Interviewer: The target is a LIM zinc-binding domain-containing protein from Tylenchina, possibly just one domain of it: MHIPGNNPPLCDICSEPVDFTEPKVKIQKQIIHKECFKCIICDEQLEIGCCAMDHGLCRYFGPMWFCQVHMGLGSGEKYALMKQRMQEMRQK

The starting binder is a nanobody: QVQLQESGGGLVQAGGSLRLSCAASGTTFDIHIMGWYRQAPGKERELVASITRGGVTKYADSVKGRFTISRDNAKNTVYLQMNSLKPEDTAVYYCAVSQTRYRGLFEEYAYWGQGTQVTVSS

Co-folded model of the target and the binder:
């Protein structure tokens, strides 16, 4: 055995291991790859203090984060916009 | 344009085994989550198992220890080895794949196979 016996934590966004050498964000009891810490609507890189989850959407869908532009929208509009983005991704 | 080709379903006696396969083609993006859902008549569709590109698995409690999900990333193919089958496992099994990295959105935004019938007789 060449490595310490602990499994790395899983990213709360993508569910892949976060290796100890990778950039990561620890926020609100989540561990998130830096690369995964992006707005679900527009994919903008997020910074602590300039983003938020939506409490209602998180309850149904798990952790997801919104940038300063999108975090102020009502939950219904956030859902509509993220649904639109997911549908656009499927068309490609 | 994602196309899914499922195989491996059929009729088997209780205690038997089946192996489902599903190959995905026609995508220009990496598939992050692959999995299997099942739906019995009159019941809601439920997740059976899912697997990430990196091999992280999730199973329904009712199949843990009996079913094993695996994937071959080079072939974009997901497999479900089903052992110790019970009549309660009778359902149409659907292959599902998604580009989304968000596990909570997998079901809503997955591409779906046509489904394959699995029937377990007592």
């Amino acid at each position: 055995m060449h490595i310490p016996g602990n499994n790395p934590p899983l990213c709360d966004i993508c569910s892949e291991p976060v290796d100890f050498t990778e950039p990561k964000v620890k926020i609100q009891k989540q561990i998130i790859h830096k690369e995964c810490f992006k707005c679900i609507i527009c994919d903008e890189q997020l910074e602590i203090g300039c983003c938020a989850m939506d409490h209602g959407l998180c309850r149904y869908f798990g952790p997801m984060w919104f940038c300063q532009v999108h975090m102020g929208l009502g939950s219904g509009e956030k859902y509509a916009l993220m649904k639109q983005r997911m549908q656009e991704m499927r068309q490609k | 344009q994602v196309q899914l080709q499922e195989s491996g379903g059929g009729l088997v006696q209780a205690g038997g085994s089946l192996r489902l396969s599903c190959a995905a083609s026609g995508t220009t993006f990496d598939i992050h989550i692959m999995g299997w859902y099942r739906q019995a008549p009159g019941k809601e569709r439920e997740l059976v198992a899912s697997i990430t590109r990196g091999g992280v698995t999730k199973y329904a409690d009712s199949v843990k220890g009996r079913f094993t999900i695996s994937r071959d990333n080079a072939k974009n193919t997901v497999y479900l080895q089903m052992n110790s089958l019970k009549p309660e496992d009778t359902a149409v099994y659907y292959c599902a794949v998604s580009q989304t990295r968000y596990r909570g959105l997998f079901e809503e935004y997955a591409y779906w196979g046509q489904g394959t019938q699995v029937t377990v007789s007592s």

Where do they meet?

Designer: The nanobody's CDR2 loop sits at target L10 and E16, while CDR3 reaches from target I13 across I40 and F61 to the helix bearing M86 and R90. Numbering is sequential along each chain, with no antibody scheme. All structures and outcomes here are computed predictions, never lab measurements.

Interviewer: What does the first step, F29L/G54I/Q99L/R101T, do to the nanobody?

Designer: F29 has no steady contact, G54's backbone hydrogen-bonds to target E16, and Q99 grazes target M89 and R90. R101 rests against target I13, C14 and C36 and forms a salt bridge with D43. Predicted affinity falls sharply. No reliable complex emerges, and no single substitution can be blamed. The start remains the parent, the design each step builds on.

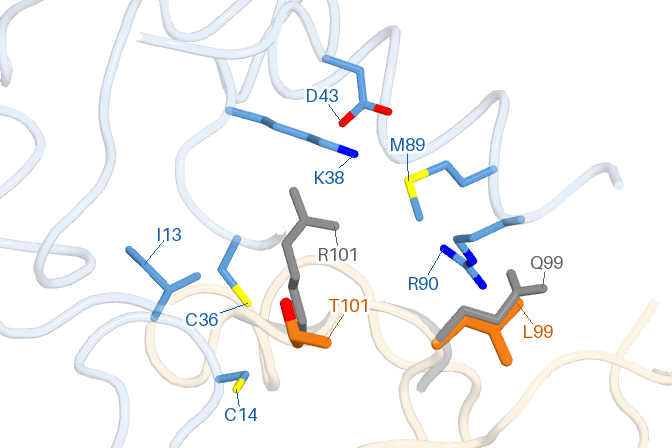
R101T and Q99L near target I13, D43 and R90, with old side chains gray, new ones orange and target residues blue. Here and below, any dashes link polar atoms that lie close in one sampled model; only those that persist from model to model count as bonds in the text.

Interviewer: And T52K/G104M?

Designer: T52 hydrogen-bonds to target E16, and G104 brushes target F61. The variant is far less likely to bind, by the model, and its placement is uncertain. Lysine might seem suited to a glutamate, but either larger side chain could crowd its loop.

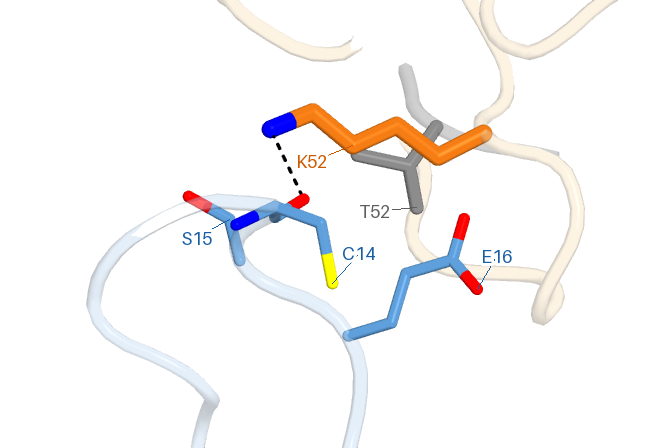
T52K beside target C14, S15 and E16.

Interviewer: What about F29E/G54Y/E108V/Y111D?

Designer: Besides revisiting F29 and G54, this replaces E108, hydrogen-bonded to target Y79, and Y111, which lies against target R90 and bonds to its backbone. Computed binding goes down steeply, with no dependable structure. Disturbing both loops together may be too much.

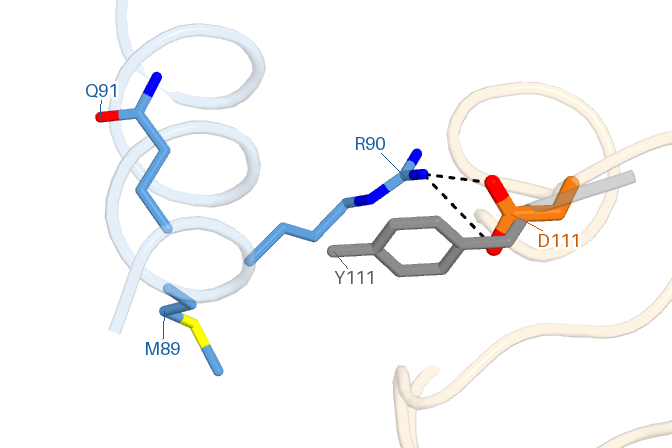
Y111D beside target M89, R90 and Q91.

Interviewer: How does R53N/Q99G fare?

Designer: R53 bonds through its backbone to target E16, while Q99 only skims the target helix. The pair is computed to be strongly unfavorable and cannot be placed reliably. Asparagine could keep a backbone bond, so the contacts offer little explanation.

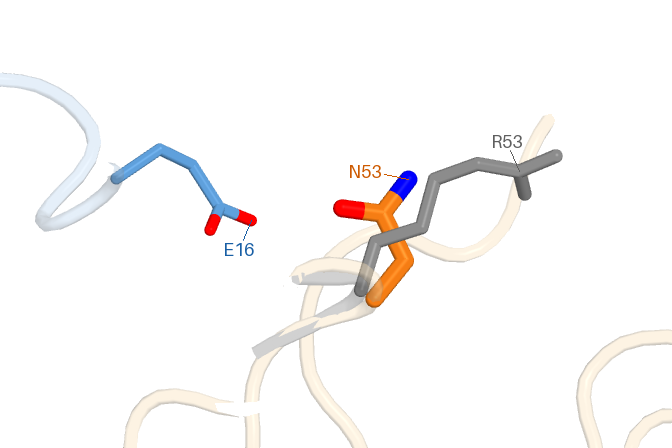
R53N laid onto the parent's pose, near target E16.

Interviewer: What does R101L do alone?

Designer: It replaces the arginine touching target I13, C14, C36 and D43. Predicted affinity drops a long way, leaving no trustworthy arrangement. This isolates the position: a shorter, purely hydrophobic side chain apparently cannot replace arginine's reach or polar tip.

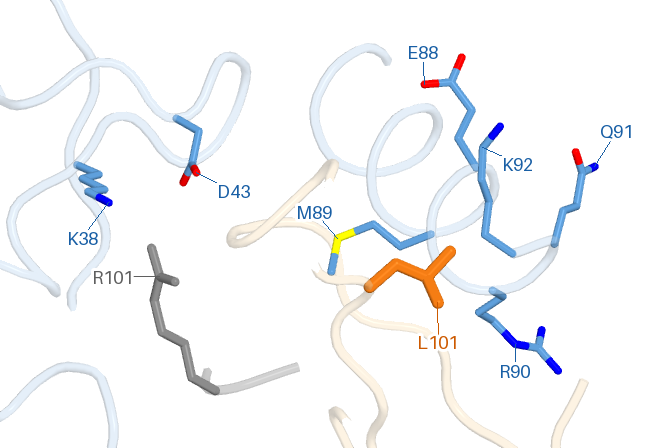
R101L laid onto the parent's pose, with target K38, D43 and E88 through K92.

Interviewer: And G55K/R101K/L105R/A110L?

Designer: Alongside R101, this changes L105, which sits against target F61 and M86, and G55 and A110, which graze target E16 and R90 respectively. Computed binding goes far down, and the complex is uncertain. Putting a charge on the hydrophobic patch is one plausible cause.

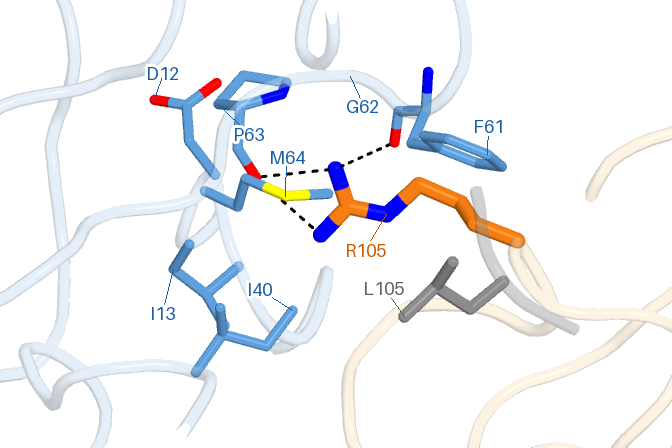
L105R with target I13, I40, F61 and M64.

Interviewer: What happens with F29E/Y102F/L105I/Y109G?

Designer: F29 has no partner, Y102 touches target I13, I40 and M64, L105 touches F61 and M86, and Y109 lies along K83, M86 and R90. Predicted affinity is about unchanged, so the parent stays. Binder I105 adds target I40 and M82, while F102 loses M64 and G109 nearly leaves the helix; gains and losses may cancel. Binder R101 also loses its salt bridge to target D43, suggesting that bridge is dispensable.

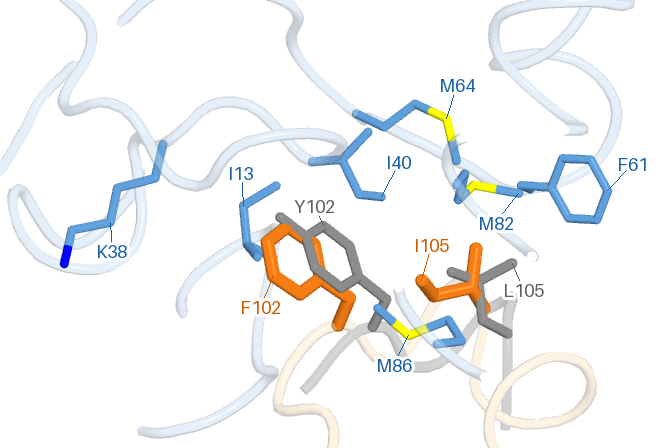
L105I and Y102F among target I13, I40, F61, M64, M82 and M86.

Interviewer: What of F29Q/A110E?

Designer: F29 makes no lasting contact, and A110 only brushes target R90. By the model, this variant is much less likely to bind, with no settled position. The contacts do not explain it, though the previous step's tolerance of F29E casts suspicion on A110E.

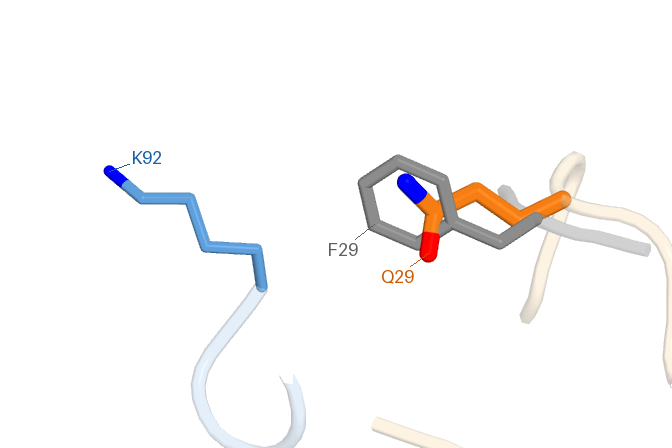
F29Q laid onto the parent's pose, with target K92.

Interviewer: And G54T by itself?

Designer: G54 meets target E16 through its backbone. Computed binding holds roughly level, and the substitution is not kept. Threonine retains that bond and adds another, plus packing against E16. There seems to be room for a side chain, although these extra contacts bring no clear benefit.

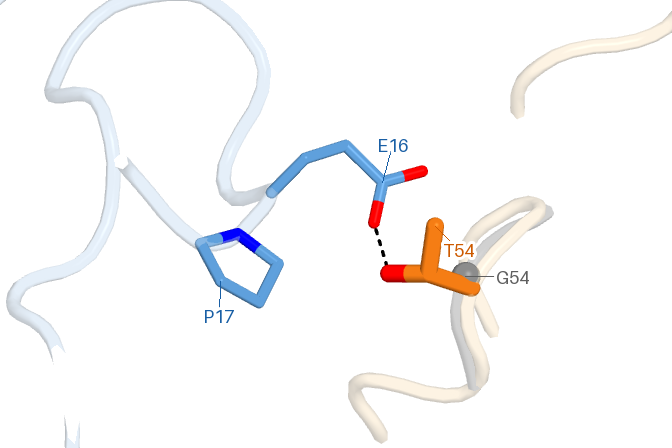
G54T beside target E16 and P17.

Interviewer: How about T100F/Y109A?

Designer: T100 scarcely reaches target M86, whereas Y109 covers target K83, M86 and R90. Predicted affinity rises, and this becomes the parent. F100 settles against target I40, M86 and M89, and A109 keeps M86. Binder L105 gains target M82, and binder E108 gains F61 and M86. Fuller coverage of the hydrophobic surface probably helps, but the two substitutions cannot be credited separately.

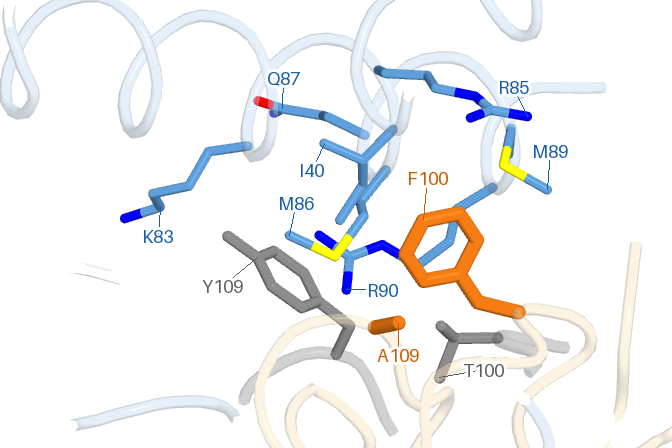
Y109A and T100F with target I40, K83, M86, M89 and R90.

Interviewer: What does T52Q/E108M do?

Designer: T52 hydrogen-bonds to target E16, and E108 now leans on target F61 and M86. The pair is computed to be unfavorable. Q52 touches target S15 and E16 and bonds to C14's backbone, while M108 adds target Y79 and a backbone bond to R90. Losing the threonine's bond to E16 may outweigh these additions.

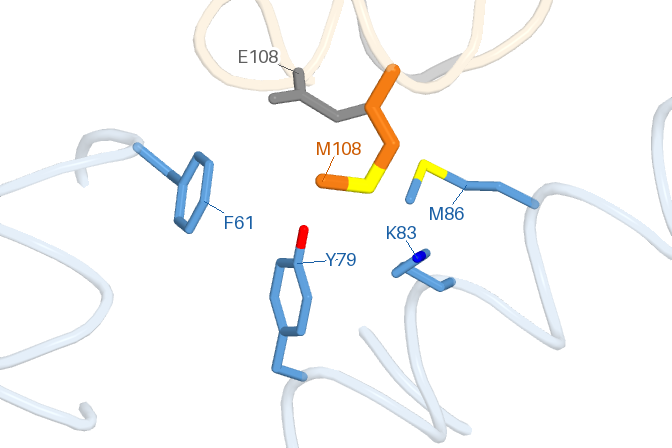
E108M among target F61, Y79, K83 and M86.

Interviewer: And R53P/L105I?

Designer: R53's backbone bonds to target E16, and L105 contacts target F61, M82 and M86. Computed binding goes down heavily, with no credible complex. Proline is the likelier cause, since it lacks a backbone NH and restricts the loop, whereas L105I is tolerated in an earlier combination.

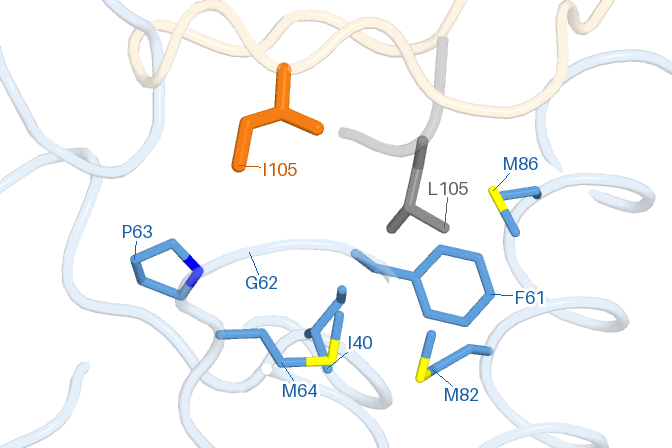
L105I laid onto the parent's pose, near target I40, F61, M82 and M86.

Interviewer: What about L105W alone?

Designer: It replaces that same leucine against target F61, M82 and M86. The variant is more likely to bind, by the model, and becomes the parent. W105 spans target I40, F61, M64, Y79 and M82, and binder F100 gains M82 too. Here the credit belongs to one substitution, whose broad ring probably fills the hydrophobic patch better.

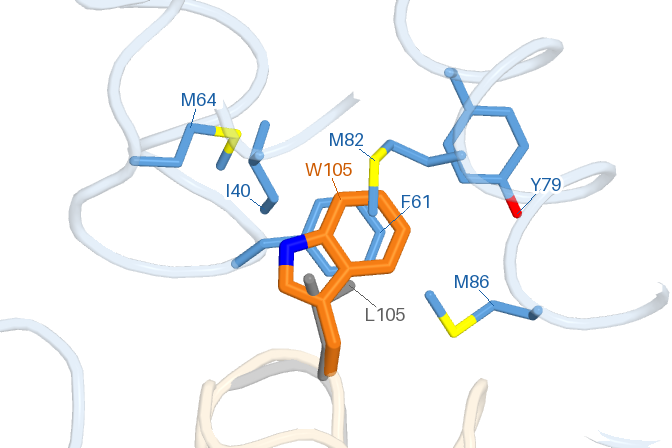
L105W among target I40, F61, M64, Y79, M82 and M86.

Interviewer: How does R53M/R101Y turn out?

Designer: R53 still bonds to target E16 by its backbone, and R101 in this parent rests on target C14. Predicted affinity falls steeply, and no placement is convincing. Both substitutions remove positive charge near acidic target residues, which might matter, though their effects cannot be separated.

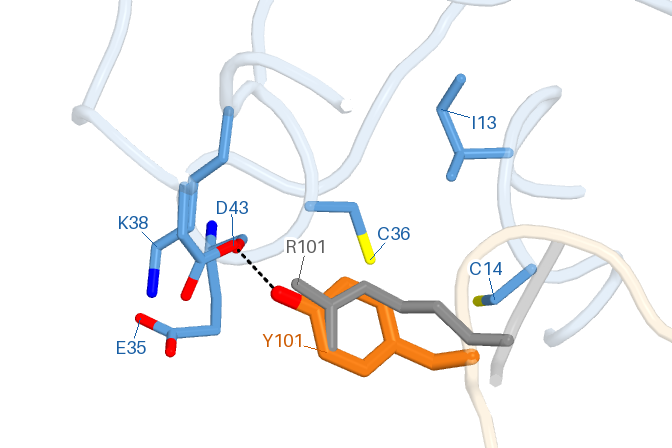
R101Y with target I13, C14, E35, C36, K38 and D43.

Interviewer: And Y102F/R103K?

Designer: Y102 lies against target I13, I40 and M64, while R103 grazes target I13 and S15. This is computed to be very unfavorable. F102 adds target P63, and K103 hydrogen-bonds to target I13 and S15. However, binder W105 loses target I40 and M64, and F100 loses M82. Even conservative substitutions may unsettle neighboring packing.

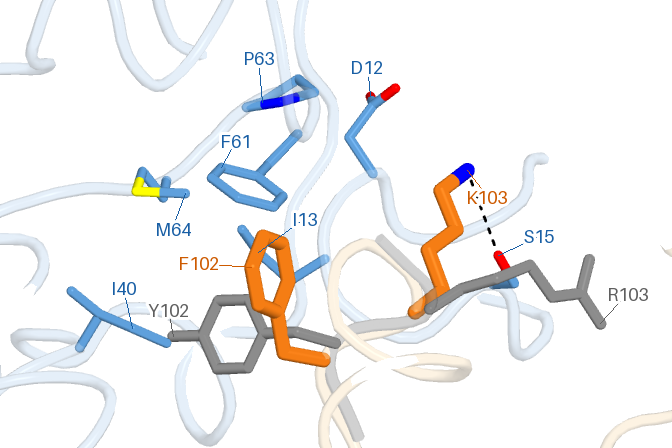
Y102F and R103K near target I13, S15, I40, P63 and M64.

Interviewer: What comes of G54R/F100H/R103Q/Y111H?

Designer: G54 bonds to target E16, F100 covers I40, M82, M86 and M89, R103 skims I13 and S15, and Y111 touches R90. Computed binding goes down. R54 adds packing against target E16 and P17, Q103 meets S15 and H111 keeps R90, but H100 retains only M86 and M89. A smaller, more polar ring plausibly suits that patch less well.

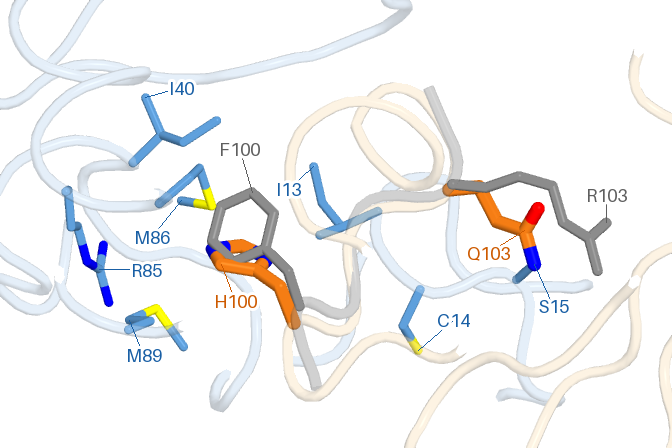
F100H and R103Q with target I13, S15, I40, M86 and M89.

Interviewer: And F100I/Y102I/R103K/Y111R?

Designer: F100 and Y102 share target I40, with F100 also on the helix methionines and Y102 on I13 and M64. R103 brushes target I13 and S15, and Y111 touches R90. Predicted affinity falls a great deal. I100 loses target I40 and M82, and I102 keeps only I40. New bonds from K103 and R111 to the target's backbone apparently cannot offset the missing rings.

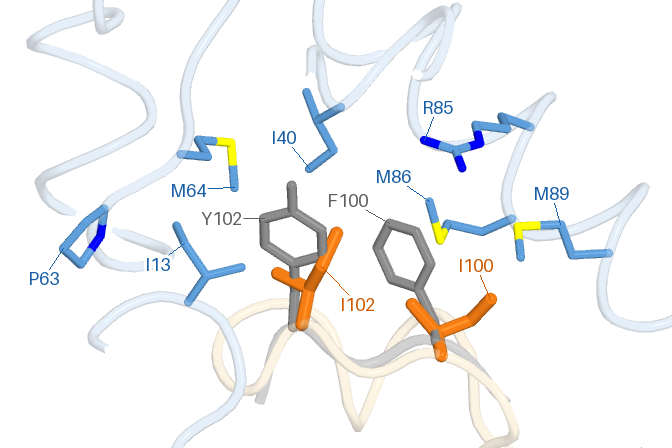
F100I and Y102I near target I13, I40, M64, M86 and M89.

Interviewer: What about V56F/F100I/R101G/R103E?

Designer: V56 touches target L10, F100 the hydrophobic patch, R101 target C14, and R103, lightly, I13 and S15. The model makes this variant far less likely to bind and gives it no reliable position. Losing a ring and two arginines offers several possible causes.

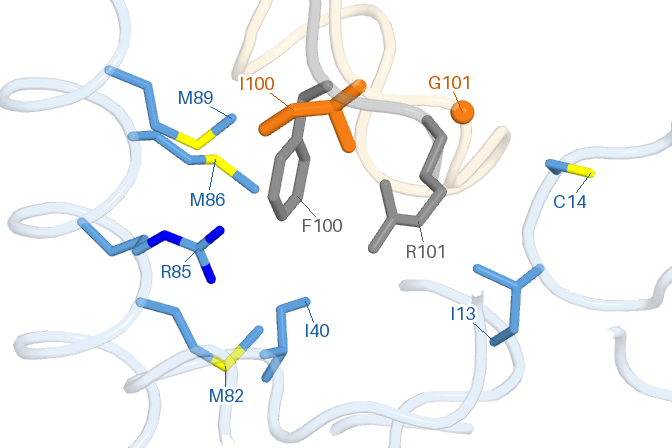
F100I and R101G with target I13, C14, I40, M82, M86 and M89.

Interviewer: How does F29E/G54R/Q99N/Y102W fare?

Designer: F29 has no steady partner, G54 bonds to target E16, Q99 now rests on target M89, and Y102 contacts I13, I40 and M64. Computed binding goes up, making this the parent. W102 keeps the tyrosine's partners and adds target K38 and C39, while R54 lies against target E16 and P17. E29 and N99 make no steady contact. Binder H32 gains target C14, and binder R101 trades C14 for a bond to E35's backbone. The larger ring is a plausible contributor, but nothing isolates it.

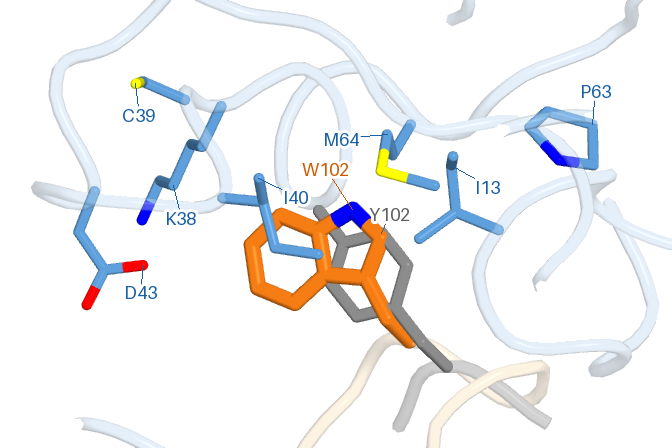
Y102W among target I13, K38, C39, I40 and M64.

Interviewer: Which design is best overall?

Designer: That last one, with predicted affinity far above the start and a confidently modelled interface. It carries F29E/G54R/Q99N/T100F/Y102W/L105W/Y109A: QVQLQESGGGLVQAGGSLRLSCAASGTTEDIHIMGWYRQAPGKERELVASITRRGVTKYADSVKGRFTISRDNAKNTVYLQMNSLKPEDTAVYYCAVSNFRWRGWFEEAAYWGQGTQVTVSS

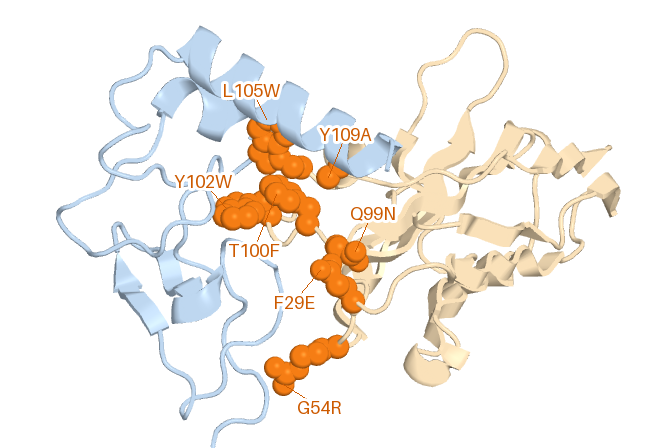
The final complex, with the target pale blue, the binder pale orange and side chains that differ from the start as orange spheres.

Interviewer: So what does this target want from a binder?

Designer: The predictions favor large aromatic side chains in CDR3, gathered around target I40. Binder F100 reaches target M86 and M89, W102 covers I13 through to M64 across the surface, and W105 fills the patch around F61, Y79 and M82. Only W105 has its benefit isolated. Alongside F100, binder position 109 can be small, while Y111 maintains contact with target R90.

They also favor a CDR2 that hydrogen-bonds to target E16 through T52 and the backbone of positions 53 and 54, with room for threonine or arginine at 54. Arginine is preferred at binder 101, where leucine alone sharply lowers predicted affinity. Every variant replacing binder T52, R53, R103 or A110 also loses computed binding, though always with other substitutions present. With that same caution, the predictions argue against proline at 53, charge at 105, and smaller side chains in place of the rings at 100 and 102.